The surface that the antibody Fv came to cover on its target, a Matrin-type domain-containing protein from Aegilops tauschii subsp. strangulata, consisted of helical segments and the loops beside them. It mixed aromatic, basic and aliphatic side chains with small cysteines and glycines.

Target sequence: SCQEFKCEICGNHSYWGRRAYERHFKEWRHQHGMRCLGIPNTKNFNEITSIKEATALWERIQAKQGQNKWRPDLEEEYEDKDGNIYNKKTYTDLQRQGLI

Starting Fv: VH: QVQLVESGGGVVQPGGSLRLSCAASGFTSDDDYMHWVRQVPGKGLEWVAIINSDGYEKYYADSVQGRFTISRDNSKKTLFLRMNSLRAEDTAVYYCAKFKGFDPYLHYWGQGTLVTVSS VL: DIQMTQSPSTLSASVGDRVTITCRASQGILNFLAWYQQKPGKAPKLLIYKASNLQSGVPSRFSGSGSGTEFTLTITSLQPEDFATYYCQQVFGMPTFGQGTKVEIK

Modelled complex:
């Protein structure tokens, strides 16, 4: 019952038991690892511990959003209910229009 | 023009308590996990504690777990470290430090405050 | 936690020398490594981020290289103001520091 779960994104840190594993996606180690990868730590990335999988998913999300790339080192991030990421200007404009 | 200013250091006997403060100013709505890092004189840097932006997540180095408490008051932009059951090995300069936006590197450091634990 | 080991612990050099400081990680950290400079009585100062990116205001004689587990900081022409202690820090997991390298005048 004390199963080991490793997370590459957390620097290959081990989590012991399912509760610790499930909680860690919102905790500092994981949030920090995602920030290092340049990927916003949204619900789309829950249960993903592979750097390759996280990167692949992020590339797909960015392709869906066209040319509006989020840059975590330069801009604030905003997330809608579907997990899409926007810069401040775009989010505010869409929210004002009622589209998100 | 982010500024971090530590205070509250001093000389204390073993077993004593001390509370450090770090006044922060000049930043906006950046992600602001706040850190305490210490340095024994003549030695290297050691991470001590981390607290997230809303204060609910707190993490400690094993060497201080159970004795030190990190906290913050966001209305006053102040970070705290309460140190109980102090030992000689806790003698160090204590720095507060923070990230810049989403950049996960410690861009901002205070000048440090010295804590000396001796009889 | 990811352990960072710096070498050498102390380095004696003359003005004008090329110096190289090495930092090794206990496991792969991609390029998520920073270098800091610290002078006596002062707080550390960020020099290099993402292993090789020079922080604004840092002289071009400083450079960083490496990825995975092996990283180097190089000063190509040591200046009097460069005598200091240098620390690496990994930021891939729980941010941990190397033990430091003191660069002293020979």
């Amino acid at each position: 019952s004390c199963q080991e779960f490793k997370c590459e994104i957390c620097g290959n840190h081990s989590y012991w038991g399912r509760r610790a594993y499930e909680r860690h996606f919102k905790e500092w180690r994981h949030q920090h690892g995602m920030r290092c990868l340049g990927i916003p730590n949204t619900k789309n990335f829950n249960e993903i511990t592979s750097i390759k999988e996280a990167t692949a998913l992020w590339e797909r999300i960015q392709a869906k959003q066209g040319q509006n790339k989020w840059r975590p080192d330069l801009e604030e991030e905003y997330e809608d209910k579907d997990g899409n990421i926007y810069n401040k200007k775009t989010y505010t404009d869409l929210q004002r229009q009622g589209l998100i | 023009q982010v500024q971090l200013v530590e205070s509250g250091g001093g000389v204390v006997q073993p077993g004593g308590s001390l509370r450090l403060s770090c006044a922060a100013s000049g930043f906006t709505s950046d992600d602001d996990y706040m850190h305490w890092v210490r340095q024994v004189p003549g030695k290297g840097l050691e991470w001590v504690a981390i607290i997230n932006s809303d204060g609910y997540e707190k993490y400690y180095a094993d060497s201080v777990q159970g004795r030190f408490t990190i906290s913050r008051d966001n209305s006053k932009k102040t970070l705290f470290l309460r140190m109980n059951s102090l030992r000689a090995e806790d003698t160090a300069v204590y720095y507060c430090a923070k990230f810049k936006g989403f950049d996960p590197y410690l861009h901002y450091w205070g000048q440090g405050t010295l804590v000396t634990v001796s009889s | 936690d990811i352990q960072m080991t710096q070498s050498p612990s102390t380095l004696s050099a003359s003005v004008g020398d090329r110096v190289t400081i090495t930092c090794r990680a206990s496991q792969g950290i991609l390029n998520f490594l920073a270098w800091y400079q610290q002078k006596p009585g002062k707080a550390p100062k960020l020099l290099i981020y993402k292993a090789s990116n020079l922080q604004s205001g840092v002289p071009s004689r400083f450079s960083g290289s490496g990825s995975g587990t092996e990283f180097t900081l190089t000063i190509t022409s040591l200046q009097p103001e460069d005598f200091a202690t240098y620390y690496c820090q990994q930021v891939f997991g729980m941010p941990t520091f190397g033990q430091g390298t003191k660069v002293e005048i020979k």

All structures and outcomes described here were predicted by computer, and none was checked in the laboratory. Numbering runs sequentially along each chain; binder residues are marked VH or VL, and unmarked residues belong to the target. Each mutant was compared with the parent sequence, the best design up to that point.

## Mutant 1

VH N52D/H107D put aspartates into CDR-H2 and CDR-H3. The starting Fv could not be placed reliably on the target, so the old residues had no assignable contacts. Predicted affinity was lower. The placement remained too uncertain to suggest why, and the swaps were dropped.

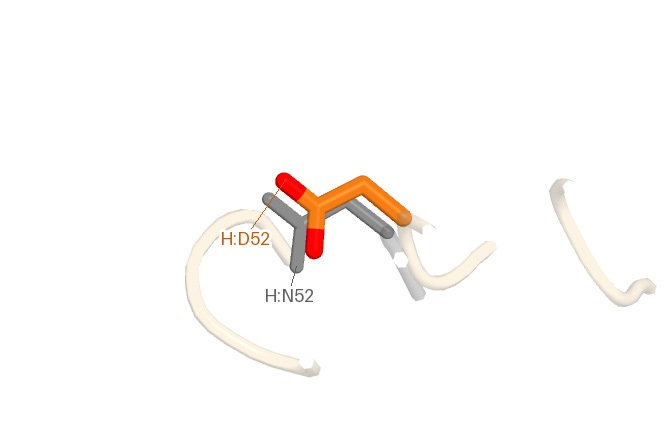
VH N52D is shown with the old binder laid onto the new pose, the old side chain gray and the new one orange; target residues, blue in close-ups, are too distant to appear. The close-ups each come from a single predicted structure, whose polar contacts are dashed; the text counts only contacts that most of the models share.

## Mutant 2

VH I50V and VL L30A shortened two aliphatic side chains whose partners were likewise unknown. The pair was expected to hurt. Again no dependable complex emerged to explain the result, and the starting Fv remained the parent sequence.

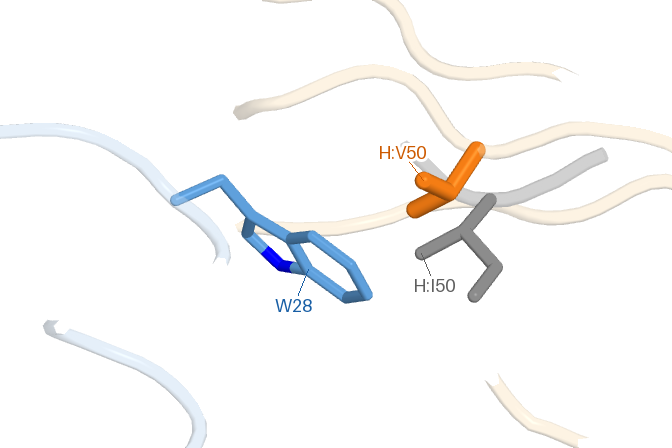
VH I50V is shown beside Trp28.

## Mutant 3

VH Y33Q exchanged a CDR-H1 ring for an amide, while VL G93V added a side chain in CDR-L3; neither old residue had defined contacts. Predicted binding was improved, and this became the parent sequence.

The Fv now took a definite position. VH Gln33 hydrogen-bonded to Trp28 and lay against it, while VL Val93 grazed Cys10, Gly11, Trp28, Arg29 and His32. Glutamine may have fitted better beside the indole, or valine may have stiffened its loop; their effects could not be separated.

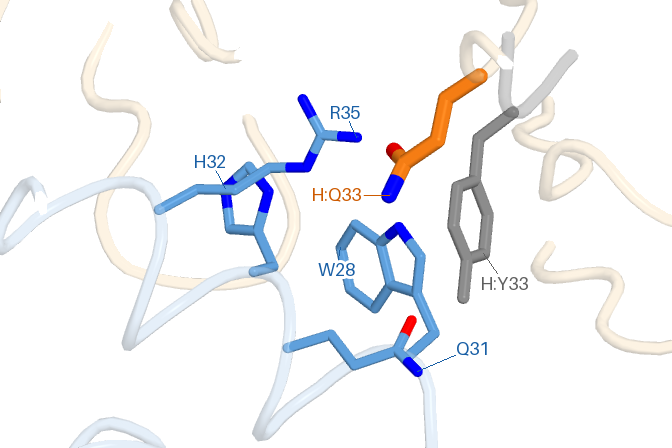
VH Y33Q is shown with Trp28, Gln31, His32 and Arg35.

## Mutant 4

VH G101F and VL F92I replaced a CDR-H3 glycine whose backbone hydrogen-bonded to Arg35 and a CDR-L3 ring that rested on Gly11. The predicted effect was strongly negative, and the Fv lost its defined position. A ring may have crowded CDR-H3, while branched isoleucine may have covered Gly11 poorly.

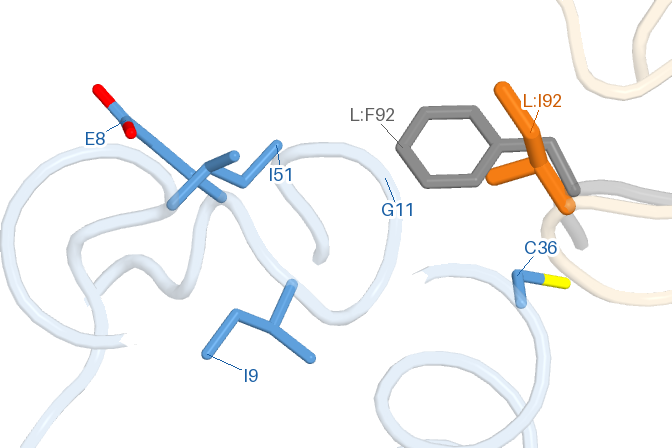
VL F92I, laid onto the earlier pose, is shown with Glu8, Ile9, Gly11, Cys36 and Ile51.

## Mutant 5

VH Y59W and VL F92M altered the rings touching Trp28 and Gly11, respectively. Predicted affinity was much lower, with no reliable complex. Tryptophan was possibly too bulky beside Trp28, and flexible methionine lacked the flat face that can suit the exposed backbone of a glycine.

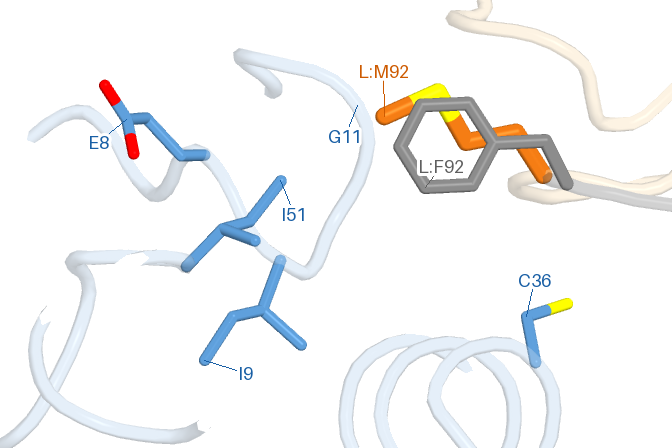
VL F92M is shown near Ile9, Gly11 and Ile51.

## Mutant 6

VH F102H/P104R came with VL V91A. VH Phe102 had contacted Arg35, Gly38, Ile39, Pro40, Trp70 and Pro72, its backbone bonding to Arg35. VH Pro104 had leaned on Arg35 and Cys36, and the VL Val91 backbone had hydrogen-bonded to His32.

These swaps were expected to reduce affinity greatly, and no clear placement survived. Arginine near Arg35 could have caused repulsion, and all three changes gave up hydrophobic character.

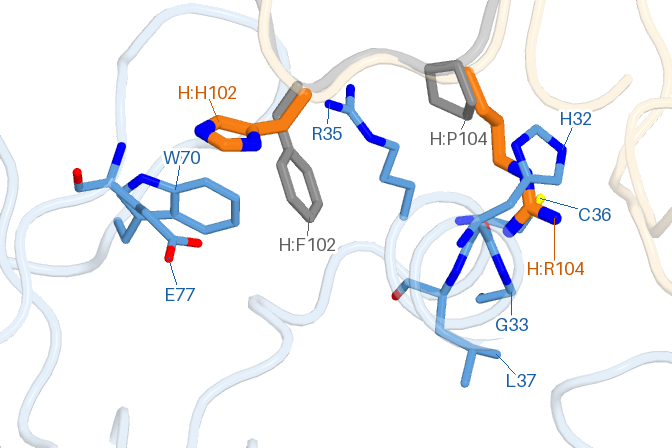
VH F102H/P104R, laid onto the earlier pose, is shown with His32, Arg35, Cys36 and Trp70.

## Mutant 7

VH F102P removed the same well-connected ring, and VL F32E replaced a CDR-L1 ring lying on Cys36 and Leu37. Predicted binding was sharply reduced, leaving the complex unresolved. Proline may have distorted the backbone that bonded to Arg35, and a charge probably suited the nonpolar patch poorly.

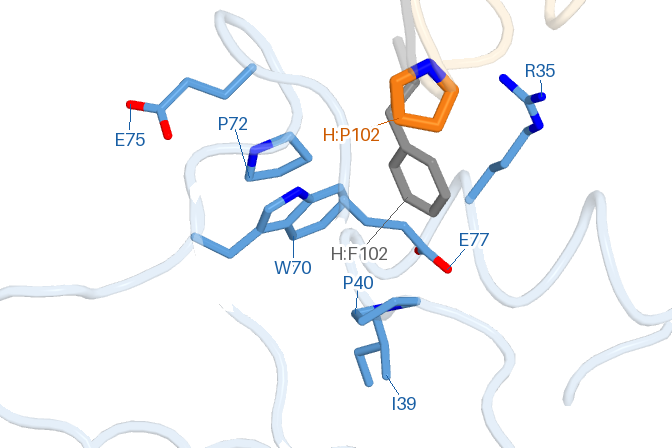
VH F102P, laid onto the earlier pose, is shown with Arg35, Ile39, Pro40 and Trp70.

## Mutant 8

VL F32L/F92L substituted leucine for two rings, one on Cys36 and Leu37, the other on Gly11. The predicted effect was negative.

VL Leu32 kept only Cys36, and VL Leu92 merely brushed Glu8, Ile9, Gly33, Cys36 and Ile51. The Fv shifted, bringing VH Phe99 against His32 and VL Val93 against Cys10. Those gains apparently did not offset losing the VH Gln33 bond to Trp28 and the VH Phe102 contacts with Gly38 and Trp70.

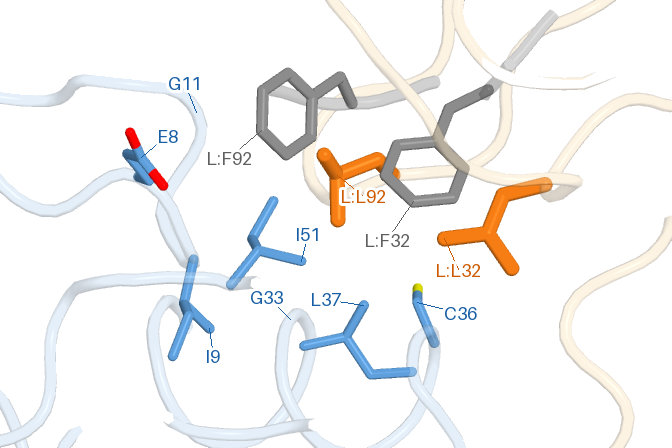
VL F32L/F92L is shown with Ile9, Gly11, Cys36 and Leu37.

## Mutant 9

VH G101L enlarged the glycine bonded to Arg35, and VL K50A trimmed a CDR-L2 lysine that just reached Cys36. Together they were expected to hurt badly, and the Fv found no settled position. Since the lysine touched so little, the glycine swap seemed the likelier cause.

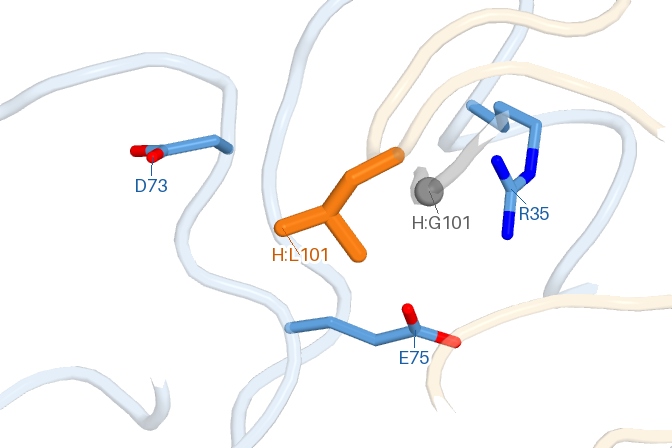
VH G101L is shown with Arg35, Asp73 and Glu75.

## Mutant 10

VH G101P/F102L changed both residues whose backbones held Arg35. Predicted affinity was lower, so mutant 3 remained the parent sequence. New contacts could not be assigned, but proline may have forbidden a bend that glycine allowed, and leucine offered less surface than a ring.

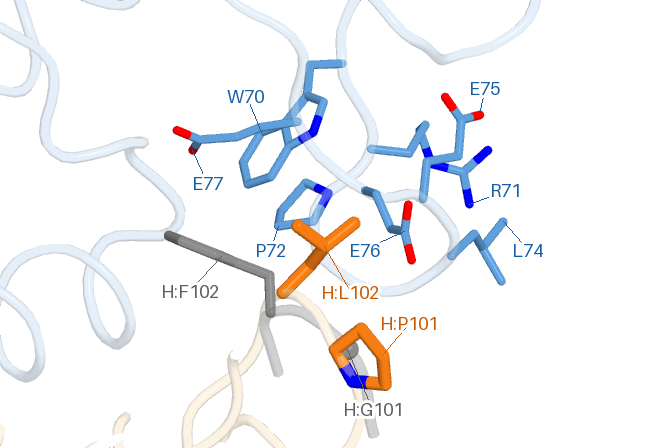
VH G101P/F102L, laid onto the earlier pose, is shown with Trp70, Arg71, Pro72 and Glu75.

## Mutant 11

VH F102Y added a hydroxyl to the ring nestled among Arg35, Ile39 and their neighbours, while VL P95F enlarged a proline that only skimmed Trp28. The swaps were expected to enhance affinity, and both were carried forward.

In a shifted pose, VH Tyr102 kept the old contacts and added a hydrogen bond to the Ile39 backbone, plus a backbone-to-backbone bond with Pro72. VL Phe95 pressed against Trp28 and His32. Either the extra bonding or the fuller aromatic packing could account for the gain.

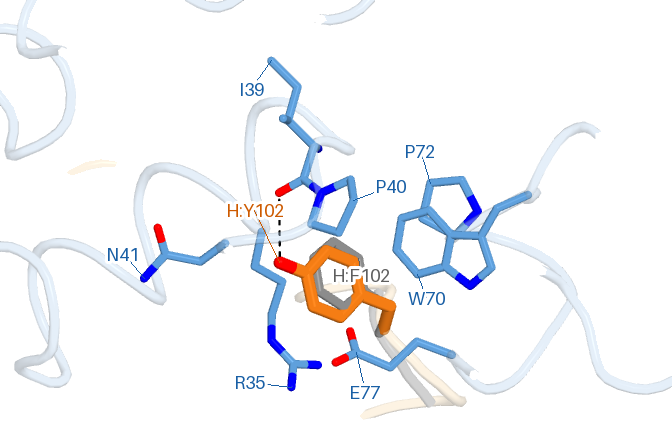
VH F102Y is shown with Arg35, Ile39, Pro40, Trp70 and Pro72.

## Mutant 12

VH F99Q/P104S replaced two residues touching Arg35, the proline also reaching Cys36, and VL F32Y modified the ring on Cys36 and Leu37. Predicted binding was greatly reduced.

The Fv sat differently: VH Gln99 scarcely reached Gln31, VH Ser104 hydrogen-bonded to Gln31 and Arg35, and VL Tyr32 moved onto Arg35. The new hydrogen bonds seemingly could not replace the earlier nonpolar fit.

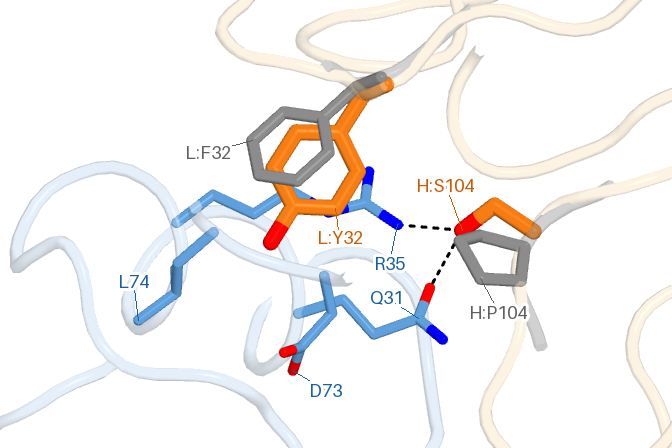
VH P104S and VL F32Y are shown near Gln31 and Arg35, with the old binder laid onto the new pose.

## Mutant 13

VH Y59R, at a Trp28 contact, accompanied VL F32Y, over Cys36 and Leu37. Predicted affinity was far lower, and no trustworthy pose remained. A second setback involving VL Tyr32 suggested that its hydroxyl was unwelcome, though the arginine could also have been responsible.

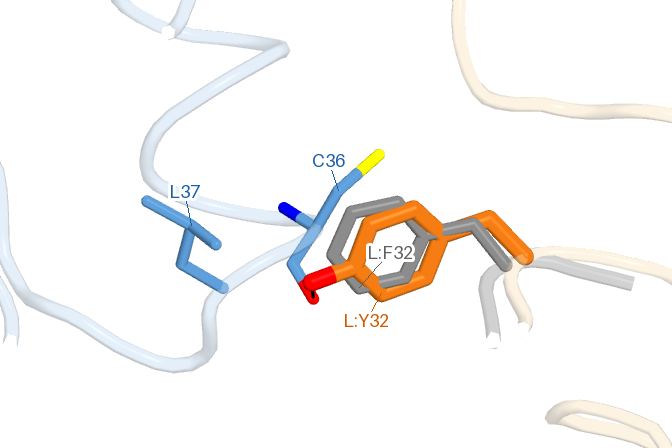
VL F32Y is shown with Cys36 and Leu37.

## Mutant 14

VH S29R/Y59W was combined with VL F32D. The serine had touched and hydrogen-bonded to Glu76, the tyrosine had met Trp28, and the phenylalanine had covered Cys36 and Leu37. The predicted effect was strongly negative, with the complex undefined. Any attraction between arginine and Glu76 was perhaps outweighed by bulk beside Trp28 or charge on the nonpolar patch.

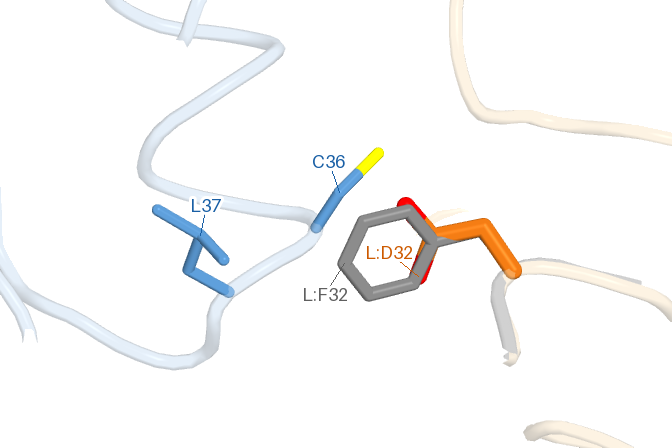
VL F32D, laid onto the earlier pose, is shown with Cys36 and Leu37.

## Mutant 15

VH F99E/Y102W changed two rings against Arg35, the second also bonded to Arg35, Ile39 and Pro72, while VL F32V shrank the residue over Cys36 and Leu37. Predicted binding was essentially unchanged, and the parent sequence stayed.

VH Glu99 had no consistent partner. VH Trp102 touched Arg35, Pro40, Trp70 and Pro72 without the hydrogen bonds, and both VL Val32 and VL Phe92 met Cys36. VH Pro104 lost its packing, and VH Glu57 its bond to the Trp28 backbone. The contacts did not readily explain why these losses cost so little.

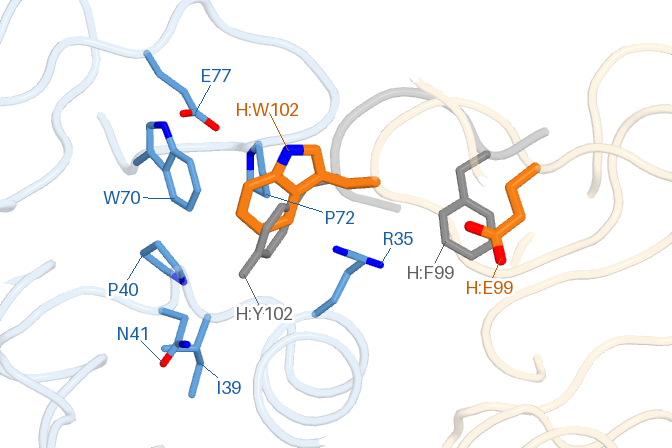
VH F99E/Y102W is shown with Arg35, Pro40, Trp70 and Pro72.

## Mutant 16

VH Y59N and VL F32L/Y49L replaced three rings: one on Trp28, one on Cys36 and Leu37, and one in the framework with no lasting target contact. Predicted affinity was higher, and all three swaps were kept.

VH Asn59 still touched Trp28, VL Leu32 retained Cys36, and VL Leu49 remained unengaged. VL Leu30 gained contact with Ile51, while VH Glu57 lost its bond to the Trp28 backbone. Smaller side chains may have let the Fv settle better. Because VL F32L also appeared in mutant 8, VL F92L became the likelier culprit there, although the backgrounds differed.

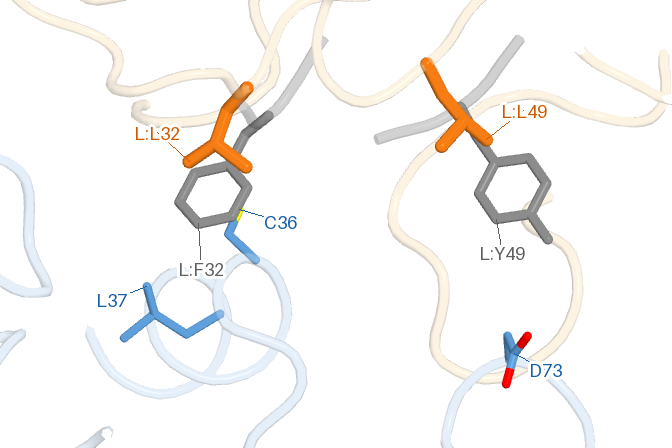
VL F32L/Y49L is shown with Cys36, Leu37 and Asp73.

## What the target favored

Mutant 16 was the best design overall, with predicted affinity far above that of the starting Fv. It carried VH Y33Q/Y59N/F102Y and VL F32L/Y49L/G93V/P95F.

Final Fv: VH: QVQLVESGGGVVQPGGSLRLSCAASGFTSDDDQMHWVRQVPGKGLEWVAIINSDGYEKNYADSVQGRFTISRDNSKKTLFLRMNSLRAEDTAVYYCAKFKGYDPYLHYWGQGTLVTVSS VL: DIQMTQSPSTLSASVGDRVTITCRASQGILNLLAWYQQKPGKAPKLLILKASNLQSGVPSRFSGSGSGTEFTLTITSLQPEDFATYYCQQVFVMFTFGQGTKVEIK

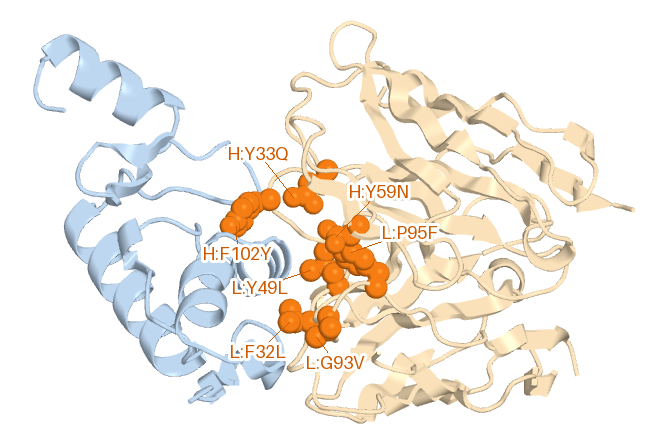
The final complex is shown with the target pale blue, the binder pale orange and side chains that differ from the start as orange spheres.

The predictions favored an interface built around Trp28 and Arg35. Trp28 was surrounded by VH Ile50, VH Glu57, VH Asn59, VL Met94 and VL Phe95; that last ring also met His32, as did the VL Val91 backbone. Arg35 took backbone hydrogen bonds from VH Gly101 and VH Tyr102, with packing from VH Phe99 and VH Pro104.

The preferred residues were glycine at VH 101, proline at VH 104, and a large aromatic at VH 102, where tyrosine also bonded to the Ile39 backbone. In VL, the predictions favored phenylalanine at 92 over Ile9 and Gly11, leucine at 30 against Ile51, and a nonpolar side chain at 32 against Cys36.

Since no swap was tried alone, the warnings remained inferences. The predictions argued against replacing VH Gly101, VH Pro104 or VL Phe92, against histidine, proline or leucine at VH 102, against tryptophan or arginine at VH 59, and against acids or tyrosine at VL 32.